Student: The target is a Pectobacterium protein containing a HicB-like antitoxin domain. Its binding site spans strands, a helical surface and nearby loops.

Target sequence: MMKYTICIHQAENGDHSGFVPDIAGCYFAGNSLEAAIADAYAAIDTHLVYQAEKGKAIPLAKDISEYINDDDCRNSYLTCIDIDIAKYTANAI

Starting nanobody: QLQLVESGGGLVQAGGSMRLSCAASRNISLLVMGWHRQAPGKQRELVAKIFGAFTSYADSVKGRFTISRDNTKNTVYLQMNSLKVEDTAVYYCAADDYRTFTTYWGQGTQVTVSS

A model of the two together, with the target as the first chain:
Amino acid sequence: MMKYTICIHQAENGDHSGFVPDIAGCYFAGNSLEAAIADAYAAIDTHLVYQAEKGKAIPLAKDISEYINDDDCRNSYLTCIDIDIAKYTANAI
Amino acid sequence: QLQLVESGGGLVQAGGSMRLSCAASRNISLLVMGWHRQAPGKQRELVAKIFGAFTSYADSVKGRFTISRDNTKNTVYLQMNSLKVEDTAVYYCAADDYRTFTTYWGQGTQVTVSS
Repeated sequence: MMKYTICIHQAENGDHSGFVPDIAGCYFAGNSLEAAIADAYAAIDTHLVYQAEKGKAIPLAKDISEYINDDDCRNSYLTCIDIDIAKYTANAI
Repeated sequence: QLQLVESGGGLVQAGGSMRLSCAASRNISLLVMGWHRQAPGKQRELVAKIFGAFTSYADSVKGRFTISRDNTKNTVYLQMNSLKVEDTAVYYCAADDYRTFTTYWGQGTQVTVSS
């Protein structure tokens, strides 16, 4: 399991948007927190499948403490989600 | 299927300001919108991007450039202040669909900063 940090912002109307700082270009959104987290799992799966298909290594997750004062996560919630990376690695025989 | 049209470029004196616009042919609220630039003889580089409440800038433009969008007009803006000769480039609007890995590009608009 790898713990990826996610940055989430809640708009006044309840829409949520976010990104995964350790996975370049990995964004997600939802009209509730639950929907946004579900989309984060789907977006991570899509990105890791794409990177594995290109023969790239799985991005390593930095500890969440690395992002607490990150300018890109300013005014957002920080949390972690657990991803089973075994299915994306070439060594998952 | 997505068309992007940039406008607002031209000639400006160093220290001046300019605003670029990018009109999209459909809704952009679920796309990562951005501005890239390419100076003569250099590779195209990301300048700024926006998704939801999140913005990101190249270090060379932080504090001087501001990206914004108006989803009701399907339009993205780049406000460029304190322009330098080094900012001279063709500026391209881009839209990334993070679910399909598809990037759409505009035709580009020339920005020339004279001393």

Tutor: Every structure and outcome we discuss is computed, not measured. Numbering is sequential along each chain, without an antibody scheme. Each variant is compared with the baseline, the best design so far.

Student: In the binder's CDR3, Phe101 rests against the target's helical Thr46, His47 and Tyr50. What does tyrosine in place of Phe101 do to engagement?

Tutor: Probably nothing, so the baseline stays. Tyrosine keeps His47 and Tyr50 but loses Thr46, while binder Tyr98 gains a hydrogen bond to target Ala29's backbone. Either ring seems acceptable.

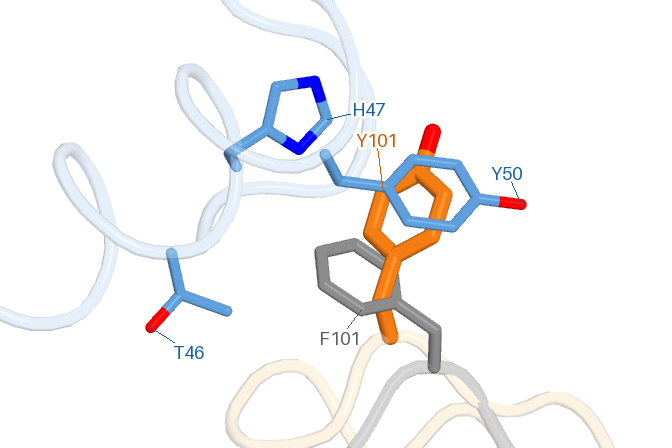
Tyrosine (orange) in place of Phe101 (gray), with target Thr46, His47 and Tyr50 (blue). Dashes in these pictures mark polar contacts in a single prediction; the text goes by what most predictions agree on, which may be fewer bonds.

Student: Gly52 in CDR2 grazes target Ser17. How does serine in place of Gly52 affect binding strength?

Tutor: Predicted strength is about the same. Serine hydrogen-bonds to Ser17, but binder Phe51 loses that residue and binder Tyr98 loses its bond to target Asp39, perhaps cancelling the gain.

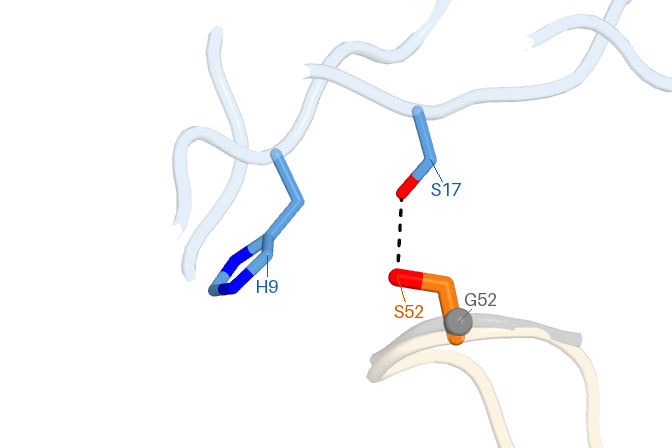
Serine in place of Gly52, with target His9 and Ser17.

Student: Binder Phe51 covers target Ser17, Tyr27, Phe28 and Ala29, and binder Arg99 forms a salt bridge with target Asp39. Do isoleucine in place of Phe51 and histidine in place of Arg99 improve binding?

Tutor: No, predicted binding worsens, with no reliable pose. Losing the broad ring or the charge pairing could be responsible.

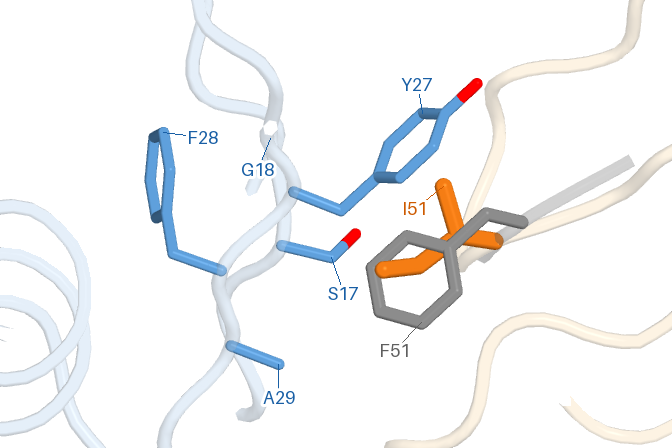
Isoleucine in place of Phe51, with target Ser17, Tyr27, Phe28 and Ala29.

Student: Binder Ala53 touches target His9, and Phe101 lies on the target's helix. Would serine in place of Ala53 with glycine in place of Phe101 make a stronger or weaker candidate?

Tutor: Weaker, by prediction, and its placement is uncertain. Removing the ring may matter, but this pair cannot separate the edits.

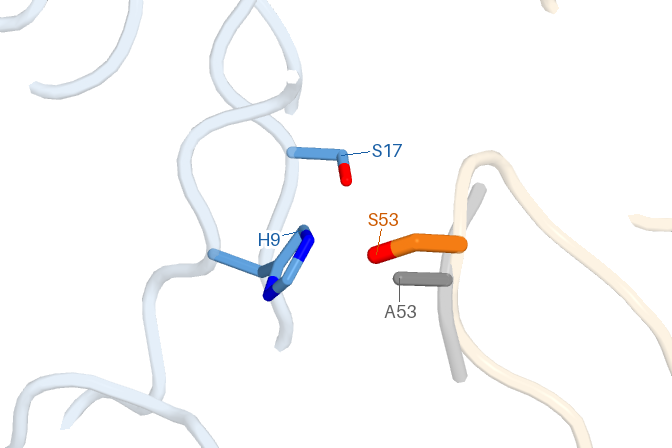
Serine in place of Ala53, with target His9 and Ser17.

Student: CDR1's Val32 touches target Tyr27, while CDR2's Phe54 meets target Cys7, Ile8, His9, Gly18, Phe19 and Ser76. What follows from isoleucine in place of Val32 and leucine in place of Phe54?

Tutor: Weaker engagement is expected. Both edits preserve hydrophobicity while changing shape, and there is no dependable pose to explain the decline.

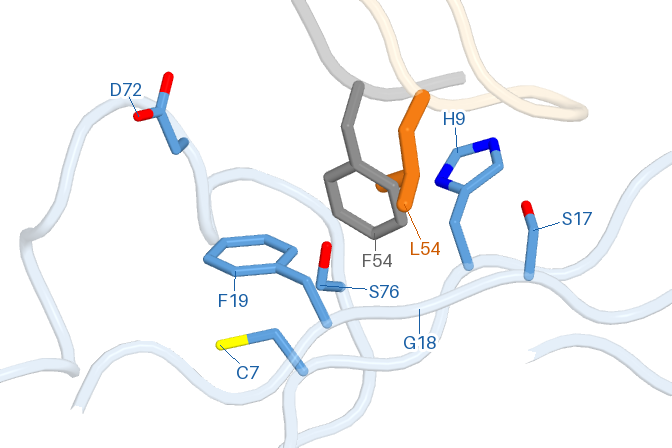
Leucine in place of Phe54, with target Cys7, His9, Phe19 and Ser76.

Student: Lys49 in CDR2 hydrogen-bonds to target Tyr27. What is the impact of phenylalanine in place of Lys49?

Tutor: Computed binding strength falls sharply, and no convincing pose emerges. Phenylalanine's side chain cannot donate that hydrogen bond, which may be why.

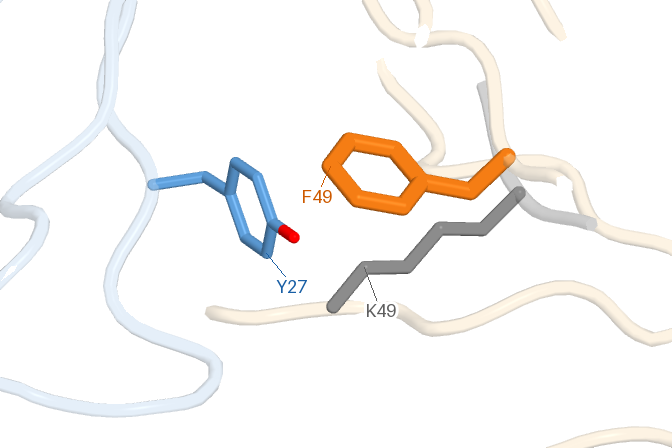
Phenylalanine in place of Lys49, with target Tyr27.

Student: Binder Gly52 skims target Ser17, and Phe54 lies across the target's strands. Does the binder stick better with serine in place of both?

Tutor: No, it is predicted to bind far worse, without a settled pose. Ser52 alone is tolerated, so suspicion falls on losing the hydrophobic side chain at 54.

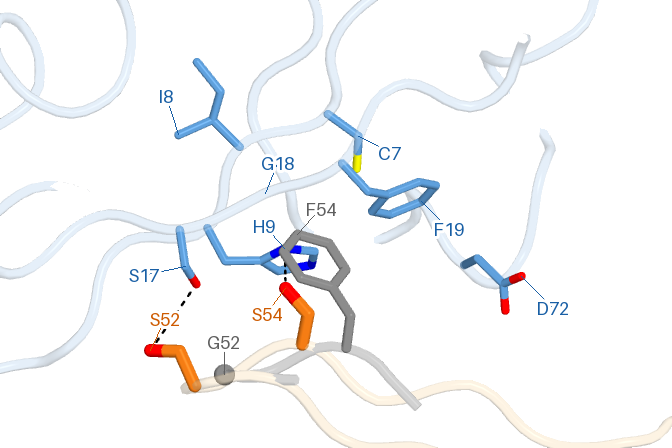
Serine in place of both Phe54 and Gly52, with target His9, Ser17 and Phe19.

Student: Ser56 in CDR2 just reaches target Asp72. Is methionine in place of Ser56 stronger or weaker?

Tutor: Neither, in the prediction. Methionine settles against target Phe19 and Asp72 without evident benefit, so the starting design remains the baseline.

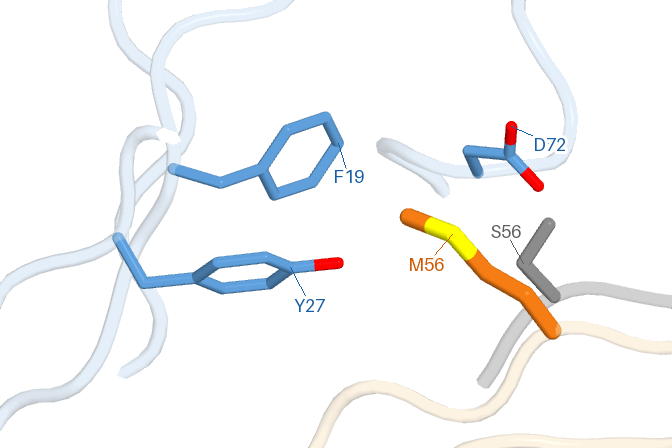
Methionine in place of Ser56, with target Phe19, Tyr27 and Asp72.

Student: Back to binder Ala53, against target His9. What do you expect from glycine in place of Ala53?

Tutor: Stronger predicted engagement, and this becomes the baseline. Glycine's backbone hydrogen-bonds to target Ser17. Dropping the methyl group may let the loop adopt a shape suited to that bond.

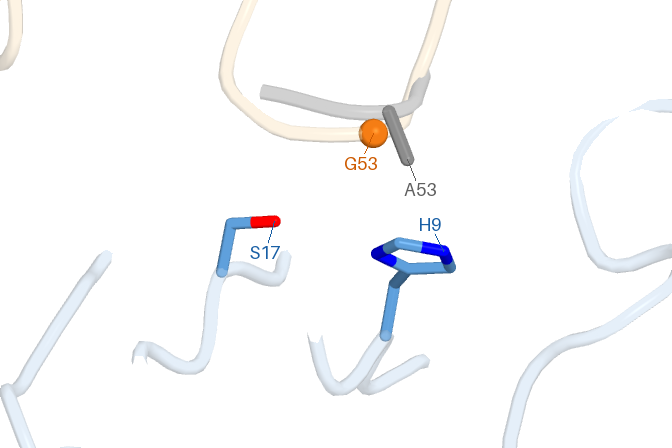
Glycine in place of Ala53, with target His9 and Ser17.

Student: Binder Phe54 now touches target Ser17 too, while CDR3's Thr102 has no steady contact. How do leucine in place of Phe54 and serine in place of Thr102 affect binding?

Tutor: Modelled strength increases, and both edits carry forward. Leucine covers a smaller target patch of His9, Ser17, Gly18 and Phe19, and binder Phe51 gains contact with target Ala29. Ser102 has no lasting contact, but neither edit can take sole credit here.

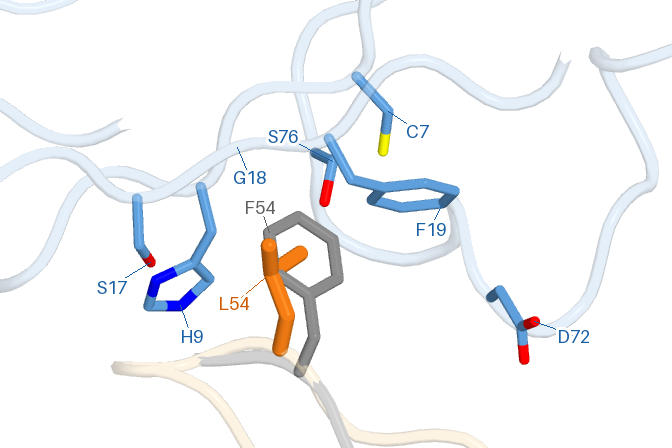
Leucine in place of Phe54, with target His9, Ser17, Gly18 and Phe19.

Student: In this baseline, binder Arg99 only brushes target Thr46. Does glycine in place of Arg99 help?

Tutor: No, predicted binding worsens. Glycine still brushes Thr46, but binder Tyr98 loses its backbone hydrogen bond to target His47. Extra flexibility may unsettle CDR3.

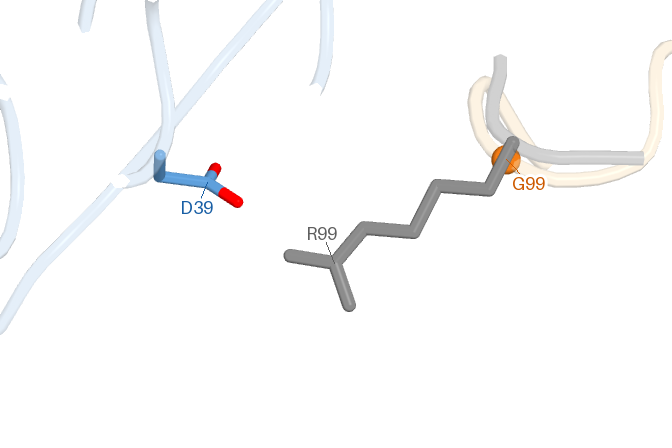
Glycine in place of Arg99, with target Asp39.

Student: Binder Lys49 still bonds to target Tyr27. Would valine in place of Lys49 be stronger or weaker?

Tutor: Far weaker, by prediction, with no trustworthy pose. Both small and large hydrophobic replacements fare badly, suggesting that lysine's reach and polar tip matter.

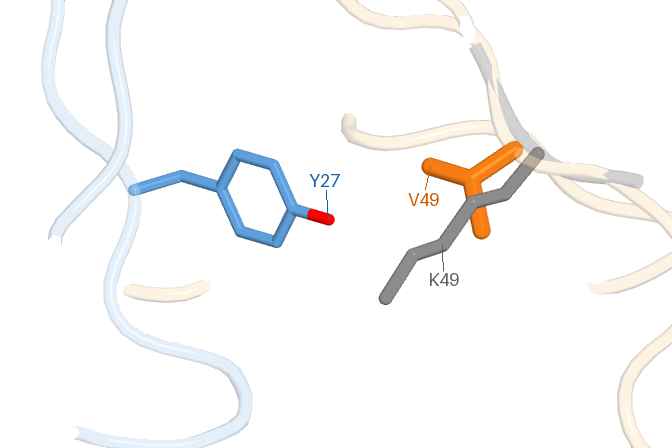
Valine in place of Lys49, with target Tyr27.

Student: Binder Phe101 still meets target Thr46, His47 and Tyr50. What is the consequence of glycine in place of Phe101 alone?

Tutor: Much weaker engagement is predicted. Glycine makes no steady contact, and binder Tyr98's backbone bond to His47 disappears too. The ring probably anchors CDR3 on the helix.

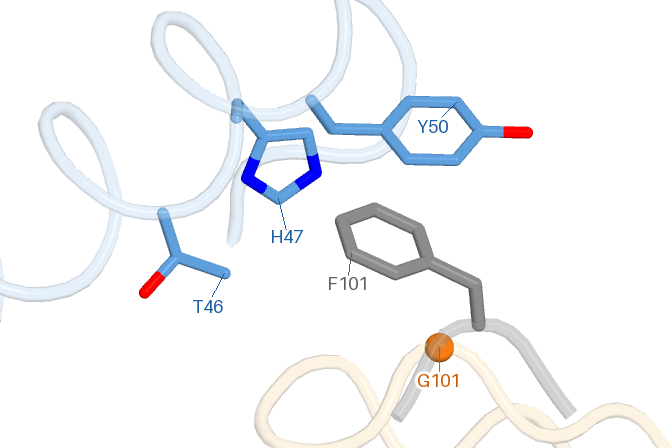
Glycine in place of Phe101, with target Thr46, His47 and Tyr50.

Student: Binder Tyr98 leans on target Tyr27 and Phe28, besides bonding to His47. What is the impact of serine in place of Tyr98?

Tutor: Computed binding strength rises greatly, giving a new baseline. Serine keeps the backbone bond. Binder Arg99 now hydrogen-bonds to target Tyr27's backbone and lies against Ala43 and Thr46 on the helix. The smaller residue may give its neighbour room.

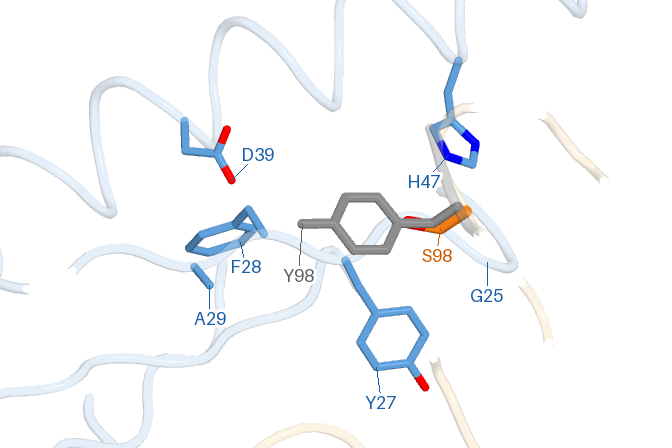
Serine in place of Tyr98, with target Tyr27, Phe28, Asp39 and His47.

Student: Binder Leu54 sits on target His9, Ser17, Gly18 and Phe19. Does tryptophan in place of Leu54 make it stick better?

Tutor: No, predicted binding is far worse. Tryptophan adds target Cys7, Ile8, Asp72, Cys73 and Ser76, and bonds to Ser17's backbone. However, binder Ser56 loses its hydrogen bond to target Asp72, and framework Lys62 its salt bridge to target Asp71. The bulk may displace these polar pairs.

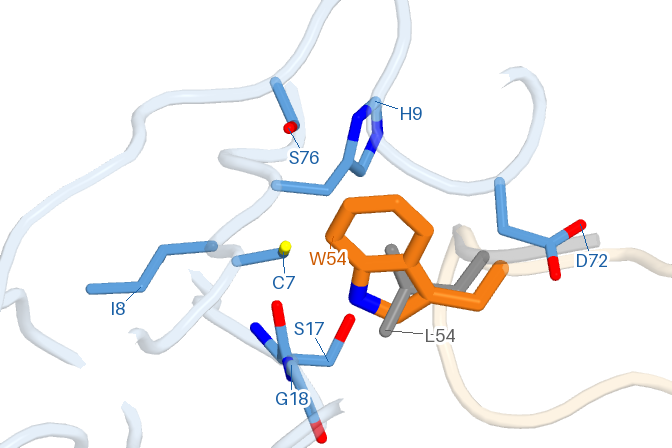
Tryptophan in place of Leu54, with target Cys7, His9, Ser17 and Asp72.

Student: Binder Ser98 holds target His47 through its backbone. Is glutamine in place of Ser98 a stronger or weaker candidate?

Tutor: Weaker, as modelled. Glutamine touches target Tyr27 and hydrogen-bonds to its backbone, but gives up His47. As with tyrosine, a larger side chain seems to fit less well.

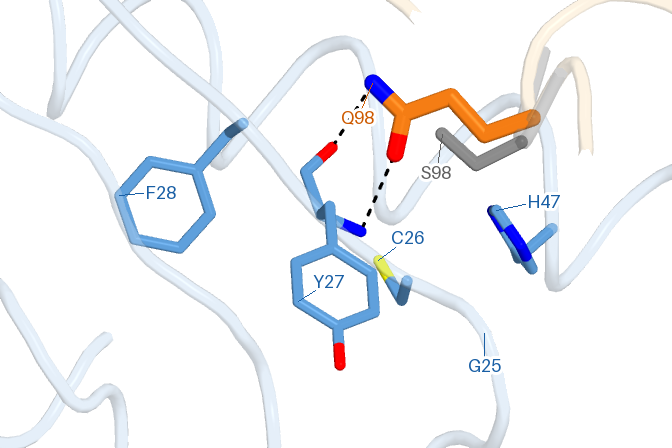
Glutamine in place of Ser98, with target Tyr27, Phe28 and His47.

Student: With binder Leu54 on that same strand patch, what does phenylalanine in place of Leu54 do to engagement?

Tutor: It is expected to weaken. The ring adds target Cys7, Ile8 and Ser76, but the bonds to target Asp71 and Asp72 vanish again, as does binder Phe51's contact with target Ala29. This isolates leucine's advantage, which probably lies in fitting without disturbing its neighbours.

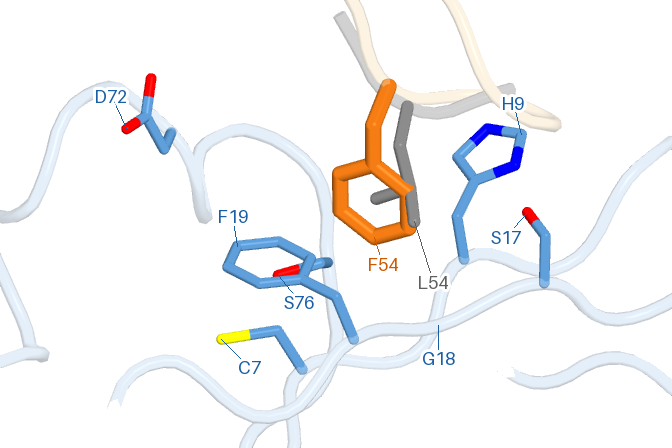
Phenylalanine in place of Leu54, with target Cys7, His9, Phe19 and Asp72.

Student: Which design is best overall?

Tutor: The one with glycine in place of Ala53, leucine in place of Phe54, and serine in place of both Tyr98 and Thr102. It is predicted to bind far better than the start, with a confidently modelled interface.

Its sequence: QLQLVESGGGLVQAGGSMRLSCAASRNISLLVMGWHRQAPGKQRELVAKIFGGLTSYADSVKGRFTISRDNTKNTVYLQMNSLKVEDTAVYYCAADDSRTFSTYWGQGTQVTVSS

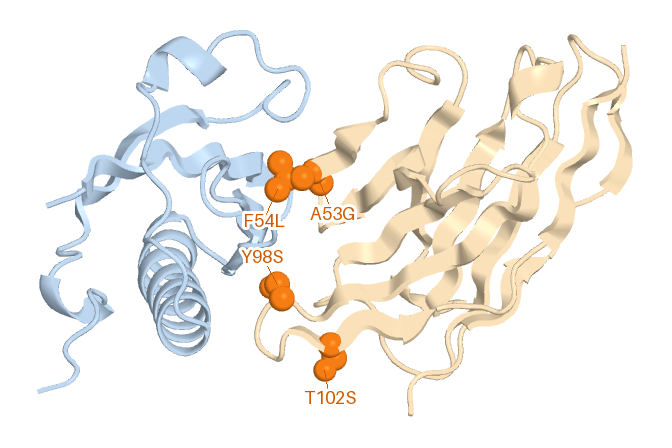
The final complex, with the target pale blue, the binder pale orange and the changed side chains as orange spheres.

Student: What does this target want from a binder?

Tutor: On the target's strands, the predictions favor binder Lys49 bonding to Tyr27, with hydrophobic Val32 and Phe51 alongside, though those two are changed only in paired edits. They favor glycine at 53 for a backbone bond to target Ser17, and a medium-sized leucine at 54, compatible with binder Ser56 and Lys62 reaching target Asp72 and Asp71.

At the helix, they favor a small serine at binder position 98, arginine at 99 pairing with target Asp39, and an aromatic ring at 101. They disfavor hydrophobic replacements at 49, glycine at 99 or 101, bulk at 54 or 98, and probably serine at 54. Extra contacts at one position seem a poor trade when they cost bonds elsewhere.